Editing a minibinder against an HPr phosphocarrier

The target was an HPr-family phosphocarrier from Atopobium.

Target sequence: MVSQTVTLSNSHGLHIGPATTFANGLSQFPCTVEVIAQGKRIDAKSALGLMGVGITKGMEIEIICTGDREDEALAHALHLIESFN

Starting binder: SAIRQLIREAKRAARSRGLDVEGLEEEEEEEEADIDFDGMSDEDIMRRLARRFEESRERHLAEHPGDAELARAYARLGRVMLREFRRIDREQQ

Predicted structure:
């Protein structure tokens, strides 16, 4: 299991466009990928879950990757977050 | 509203594929009734519907562990909702 905390800085957070991109990008990995936001644990491979939690600009979230290729999945998740900025 | 029509279209698509969505319909109706649409953007409405859908899915799957047909029904409804959300988002551009 690996994890890292990141602050989202894009103006609209994880709305339908970025949420879909994030979920699709992480679905290529066999590991479990979760996001902790506002005390809720969300499946990062679910665009609807990411949209529903309400991740907005300036919010700190934790990305948790568990399983095969977990290090690669975390690195890719951080790359996607940076690309939304 | 476009969101009420979206919910109806998702239910109709799931039913046309032979899915039993009666429990989902009750949860979606409660969610719709609890939502005050006045002054909300389409983005905010979509976010609230996504939240309600995921909460309903988590609750029903926890109440019926191992029910693969229920899990597939929720997955199919979720895909229909995402398709309609993306369509609305493109029309708002």
């Amino acid at each position: 299991m690996v994890s890292q905390t990141v602050t989202l800085s894009n103006s609209h957070g994880l709305h339908i466009g970025p949420a879909t991109t994030f979920a699709n990008g992480l679905s290529q990995f066999p590991c479990t990928v979760e996001v902790i936001a506002q005390g809720k644990r969300i499946d990062a491979k679910s665009a609807l879950g990411l949209m529903g939690v309400g991740i907005t600009k300036g919010m700190e979230i934790e990305i948790i990757c568990t399983g095969d290729r977990e290090d690669e999945a975390l690195a890719h998740a951080l790359h996607l977050i940076e690309s939304f900025n | 509203s476009a969101i009420r029509q979206l919910i109806r279209e998702a239910k109709r698509a799931a039913r046309s594929r032979g899915l039993d969505v009666e429990g989902l319909e009750e949860e979606e109706e409660e969610e719709e009734a609890d939502i005050d649409f006045d002054g909300m953007s389409d983005e905010d409405i979509m976010r609230r519907l996504a939240r309600r859908f995921e909460e309903s899915r988590e609750r029903h799957l926890a109440e019926h562990p191992g029910d693969a047909e229920l899990a597939r029904a929720y997955a199919r409804l979720g895909r229909v909702m995402l398709r309609e959300f993306r369509r609305i988002d493109r029309e708002q551009q």

All structures and outcomes here were predicted by computation, and none was measured in an experiment.

The first mutant carried the binder edits A50L and L82S. A50 had rested against target L48, and L82 against target A47 and L48. It ranked far worse than the starting template, and no reliable binding arrangement emerged. Leucine may have crowded position 50, or serine may have given up useful hydrophobic contact.

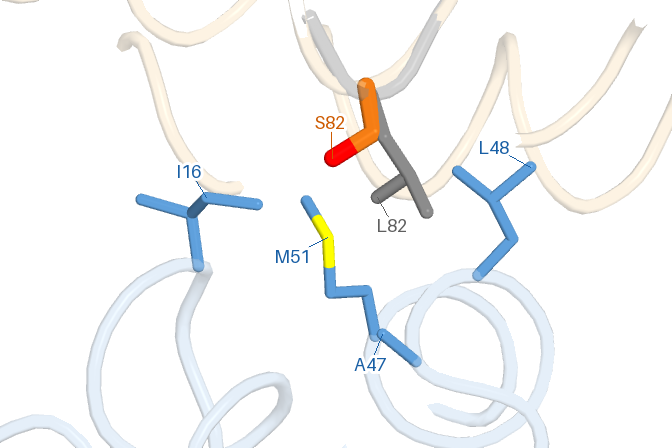
L82S overlaid on the template's pose near target A47 and L48, with the old side chain gray, the new one orange and target residues blue. In every panel, a dashed line is a polar contact in that particular model; only those that persist from model to model count as bonds in the text.

Next came A50Q, E55A and D89E. A50 had touched target L48 and D89 target I16, while E55 had no stable contact. The calculation strongly disfavored this mutant and could not place it with confidence. A larger residue at position 50 was again a suspect.

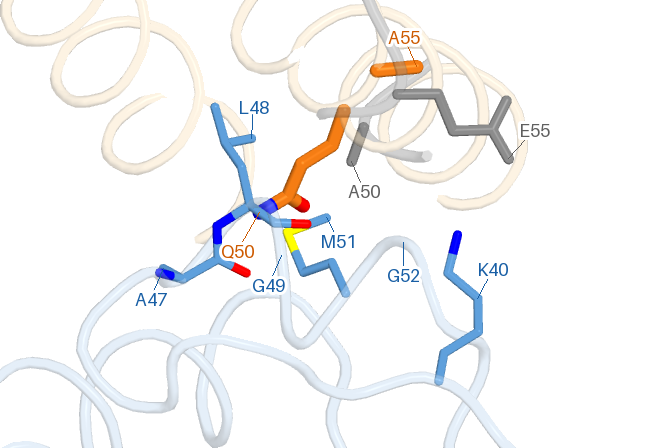
A50Q and E55A overlaid on the template's pose near target K40, L48 and M51.

A50L was then paired with R51M, changing residues that lay against target L48 and G52, respectively. This was expected to be a much weaker binder, with no dependable pose. The shared enlargement of A50 suggested a tight space, although that edit was never made alone.

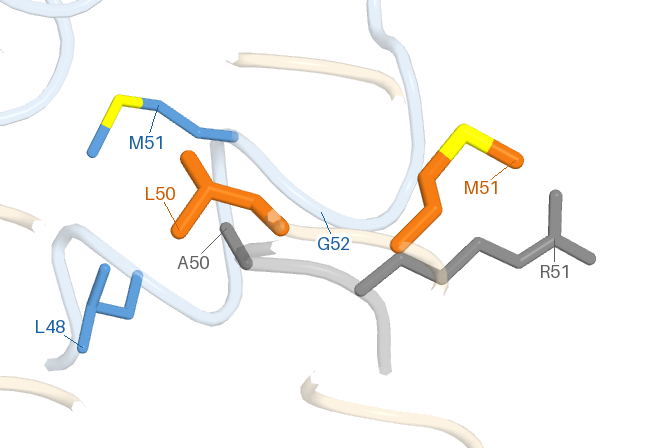
A50L and R51M beside target L48, M51 and G52.

I35E and E58Q changed residues with no lasting target contact. The predicted effect was positive, and this mutant became the template. E35 stayed clear of the target and Q58 only grazed target D43, but binder R57 gained a salt bridge to D43 and A50 reached target M51. Binder E54 left target L48 and sat near the like-charged D43. The benefit may have come indirectly, from a small shift in fit.

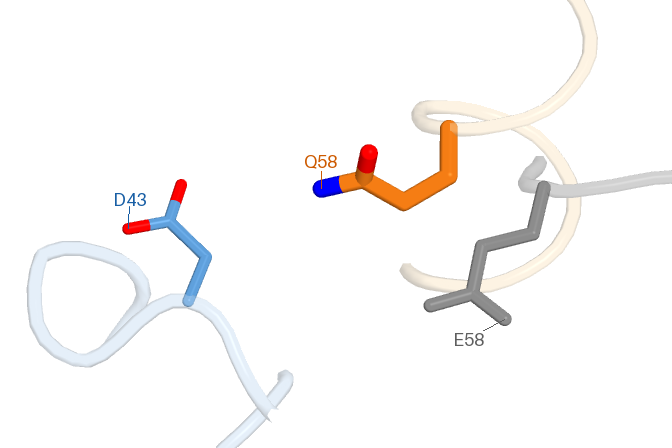
E58Q beside target D43.

A50V and R57N altered the alanine against target L48 and M51 and the arginine paired with target D43. The mutant ranked far worse, and its placement was uncertain. Branched valine may have been too wide, and neutral asparagine could not keep a salt bridge.

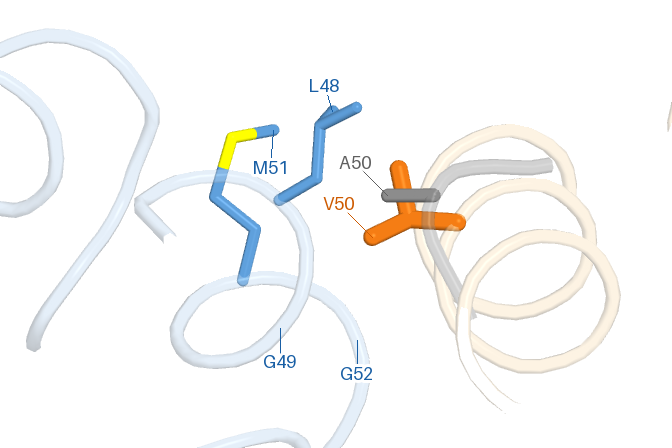
A50V beside target L48, G49, M51 and G52.

The next mutant combined L24F, away from the interface, with R86H, where arginine had leaned on target I16. The pair was expected to enhance affinity and joined the template. H86 touched target I16 and T20 and hydrogen-bonded to T20, while F24 made no steady target contact. Either the more compact histidine or an effect of F24 on the binder's fold could have helped.

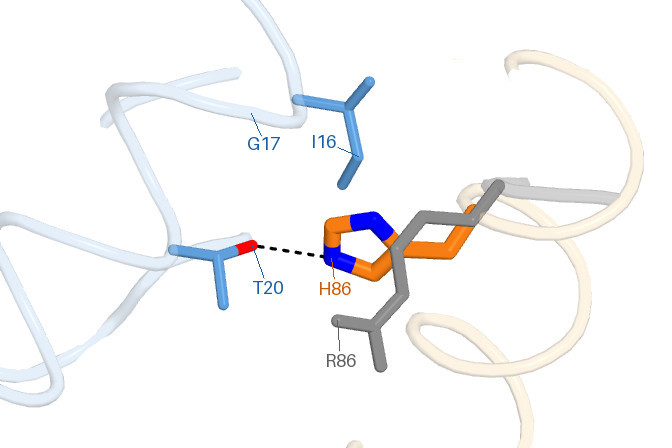
R86H beside target I16, G17 and T20.

K11R, E43A and R47E followed. K11 had been off the interface, E43 had brushed target H15, and R47 had lain against target G52. The predicted effect was negative. A43 lost contact, E47 met target G54 instead, and binder R57 lost its salt bridge to target D43. The altered charges may have shifted how this helix sat.

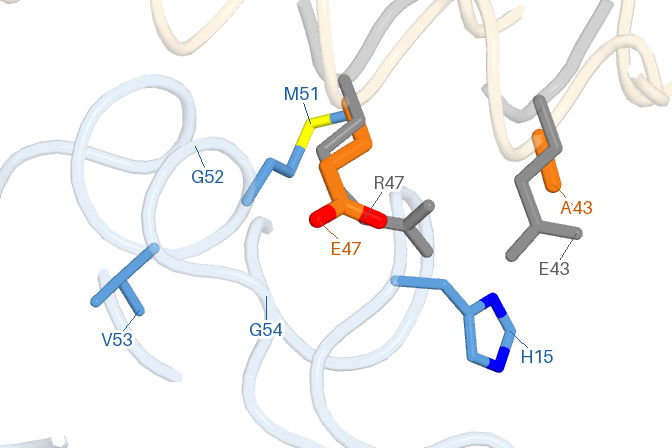
R47E and E43A near target H15, G52 and G54.

M46I and R47W replaced a methionine that grazed target M51 and the arginine against target G52. They were expected to reduce affinity sharply, and no convincing complex formed. Two flexible side chains had become stiffer ones, which perhaps fitted this surface poorly.

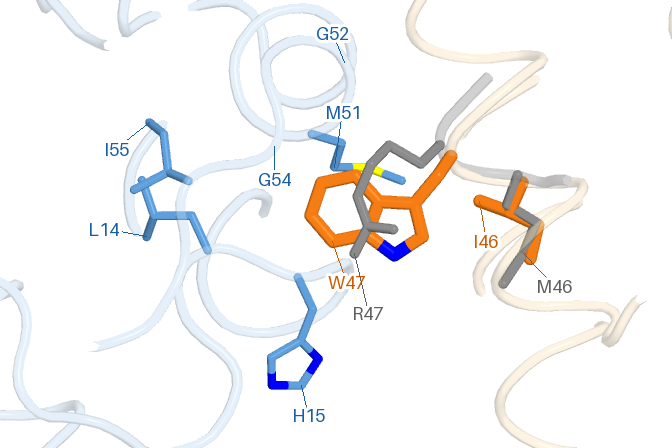
R47W and M46I near target H15, M51 and G52.

M46Y and R57N changed the same methionine beside target M51 and the partner of target D43. The calculation strongly disfavored the mutant, leaving its pose unresolved. The bulky ring, the missing positive charge or both could have been responsible.

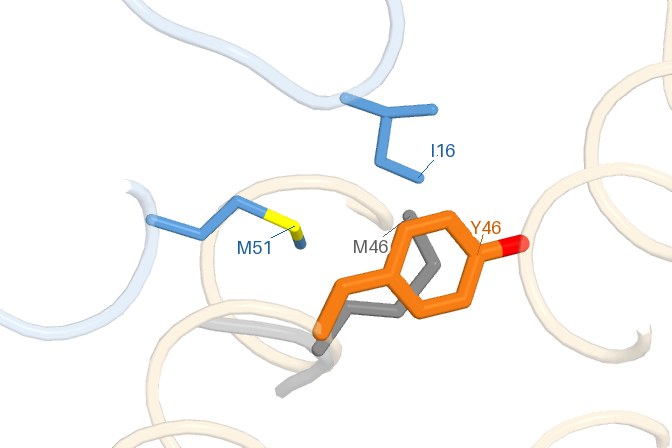
M46Y beside target I16 and M51.

Another mutant carried K11R, L77Y and G78E. Of the old residues, only G78 had reached the target, lightly touching its L48. It ranked worse. E78 settled against target L48, but binder A50 lost target M51 and binder R57 lost its salt bridge. Y77 had no stable target contact, though its ring might have disturbed the binder's own packing.

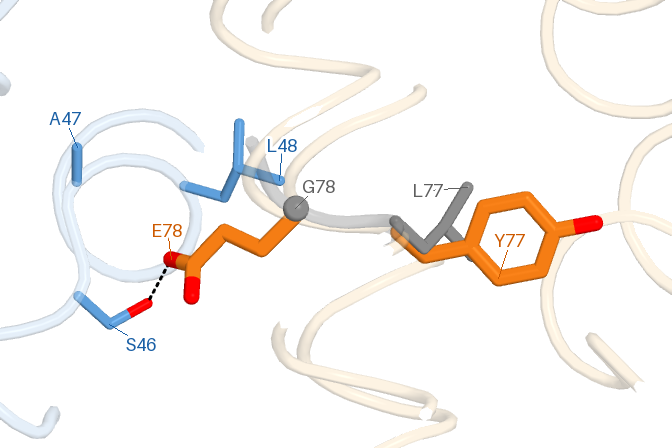
G78E and L77Y near target S46, A47 and L48.

L77Y and G78E were also combined with E91A, at another position without steady contact. This too was expected to be a weaker binder than the template. E78 touched target L48 and hydrogen-bonded to target S46, while binder E54 lost its bond to that serine and R47 left target G52. With both edits recurring together, their effects could not be separated.

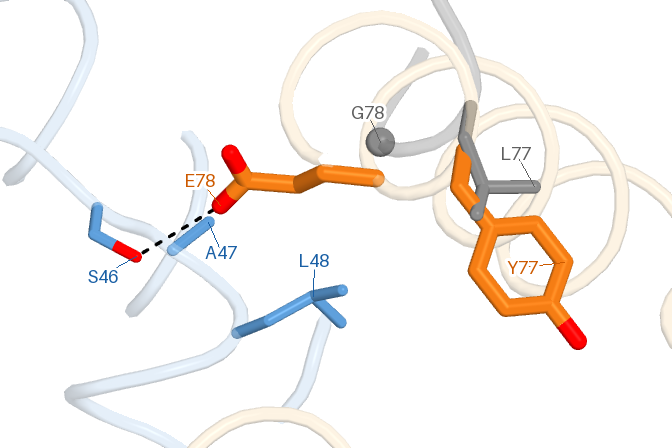
G78E and L77Y beside target S46, A47 and L48.

A10I and D44E, both outside the contact surface, came with H86A, which removed the histidine touching target I16 and T20. Predicted affinity was essentially unchanged. A86 only skimmed target I16, while binder R47 gained a hydrogen bond to the backbone of target G52. The histidine's bond to T20 was apparently dispensable, or its loss was offset.

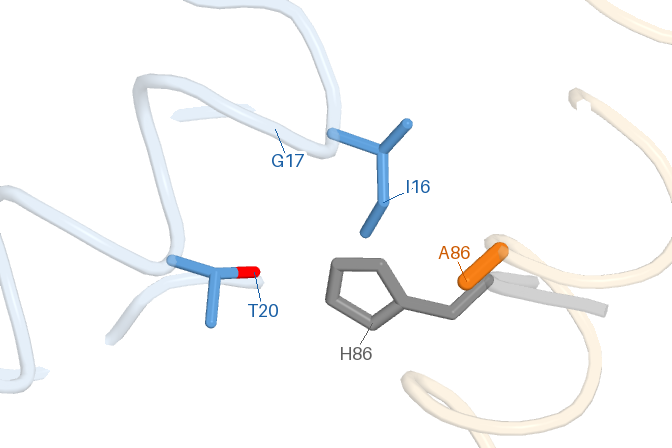
H86A beside target I16, G17 and T20.

L82F and F85G changed the leucine against target A47 and L48 and the phenylalanine spanning target I16, L48 and M51. The predicted effect was strongly negative, with no trustworthy pose. Glycine probably left a hydrophobic gap that a ring at position 82 could not fill, and it may also have loosened the helix.

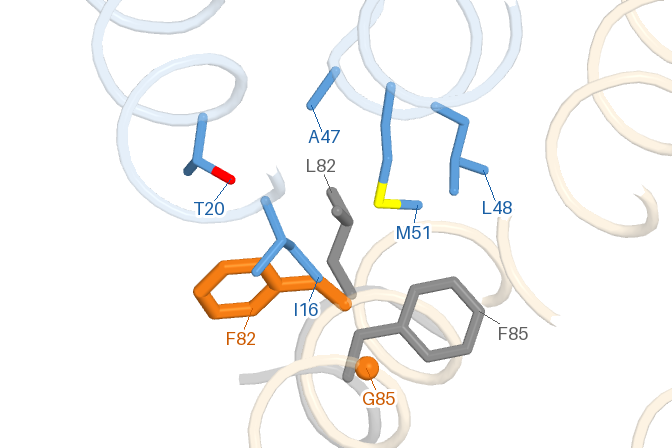
L82F and F85G near target I16, A47, L48 and M51.

E54H and F85I came next. E54 had hydrogen-bonded to target S46, touched target G49 and sat near target D43, while F85 had covered target I16, L48 and M51. The mutant ranked far worse and could not be positioned reliably. Isoleucine, though hydrophobic, may have lacked the ring's reach, but E54H could also have contributed.

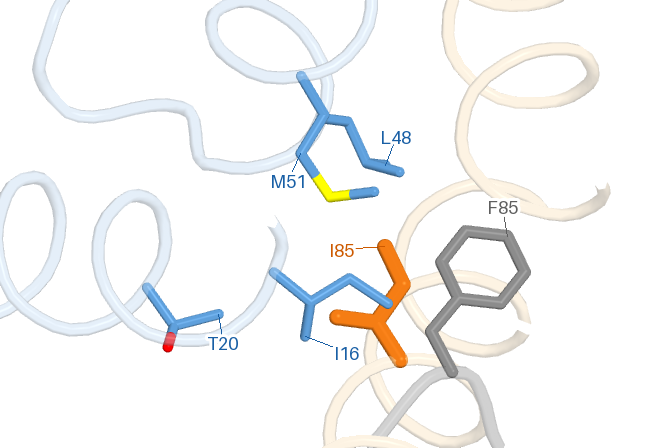
F85I beside target I16, L48 and M51.

L82V, F85S and D89G shortened residues that together had contacted target I16, A47, L48 and M51. A large drop in affinity was predicted, and the binding arrangement was unclear. The smaller side chains likely left much of this nonpolar patch uncovered.

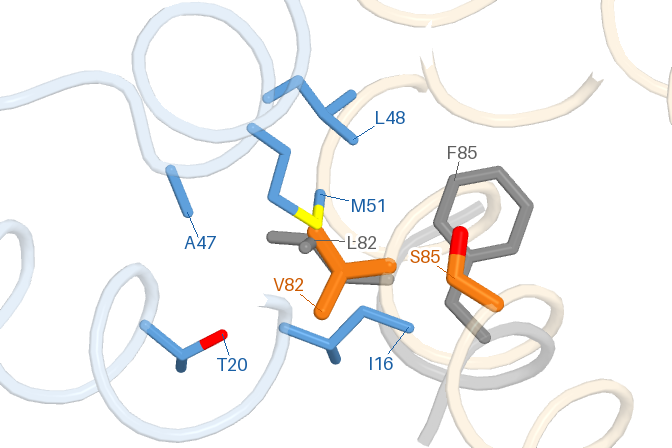
L82V and F85S near target I16, A47, L48 and M51.

R17E, D42L and G78E changed two residues without steady target contact and the glycine that grazed target L48. The calculation strongly favored this mutant, which became the template. E78 lay against target S46 and L48 and hydrogen-bonded to S46 and the backbone of target A47 and L48. Binder E43 settled against target H15 and M46 against target I16, while R47 loosened from target G52 and E54 lost both its bond to target S46 and its proximity to target D43.

A carboxylate can accept hydrogen bonds from a hydroxyl and backbone NH groups at once, so E78 plausibly acted as an anchor. The earlier G78E mutants had lacked those backbone bonds. L77Y may have hindered them, or R17E and D42L may have helped here.

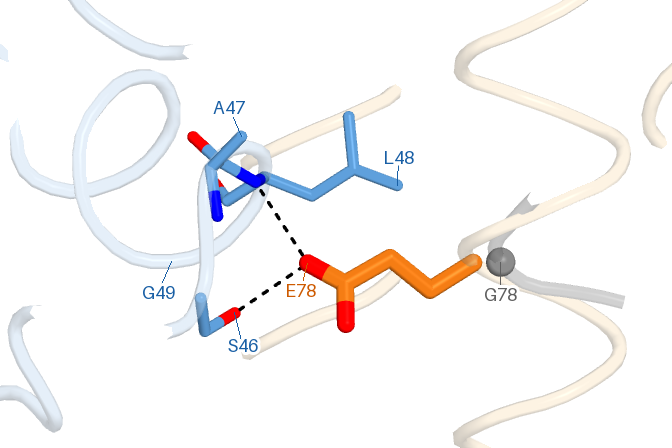
G78E beside target S46, A47, L48 and G49.

R47G and F53D replaced an arginine in light contact with target H12, H15, M51 and G52, and a phenylalanine against target L48. This was expected to be a much weaker binder. G47 only brushed target M51 and G52, and D53 scarcely reached target L48. Putting a charge beside that leucine was probably costly, and glycine may have destabilized the helix.

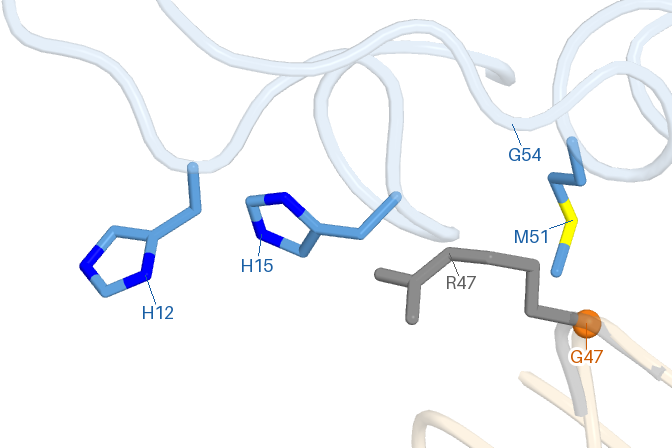
R47G near target H12, H15, M51 and G54.

The best design overall carried R17E, L24F, I35E, D42L, E58Q, G78E and R86H. It ranked far better than the start and had a confidently predicted interface.

Final binder: SAIRQLIREAKRAARSEGLDVEGFEEEEEEEEADEDFDGMSLEDIMRRLARRFEESRQRHLAEHPGDAELARAYARLERVMLREFHRIDREQQ

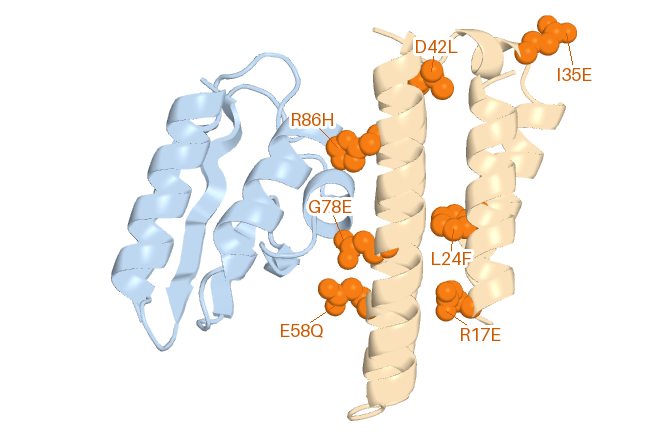
The final complex, with the target pale blue, the binder pale orange and side chains that differ from the start as orange spheres.

Against this target, the predictions favored hydrophobic cover over its I16, A47, L48 and M51. The binder supplied that with aromatic F53 and F85, aliphatic L82, flexible M46 and M81, and a small A50. Around this core, the favored design had a glutamate at position 78 bonding to target S46 and the adjoining backbone, and E43 bonding to target H12. Binder R51, E54 and D89 lined the rim against target G52, G49 and I16, respectively. Binder H86 bonded to target T20, although position 86 appeared to tolerate alanine.

The calculation disfavored mutants that enlarged A50, shrank F85, replaced L82, M46 or R47, put a charge at position 53, or carried R57N or L77Y. Because these edits always came with others, each was a warning sign rather than an isolated cause. Overall, the predictions favored keeping the close nonpolar fit around target L48 and adding hydrogen bonds at its edge.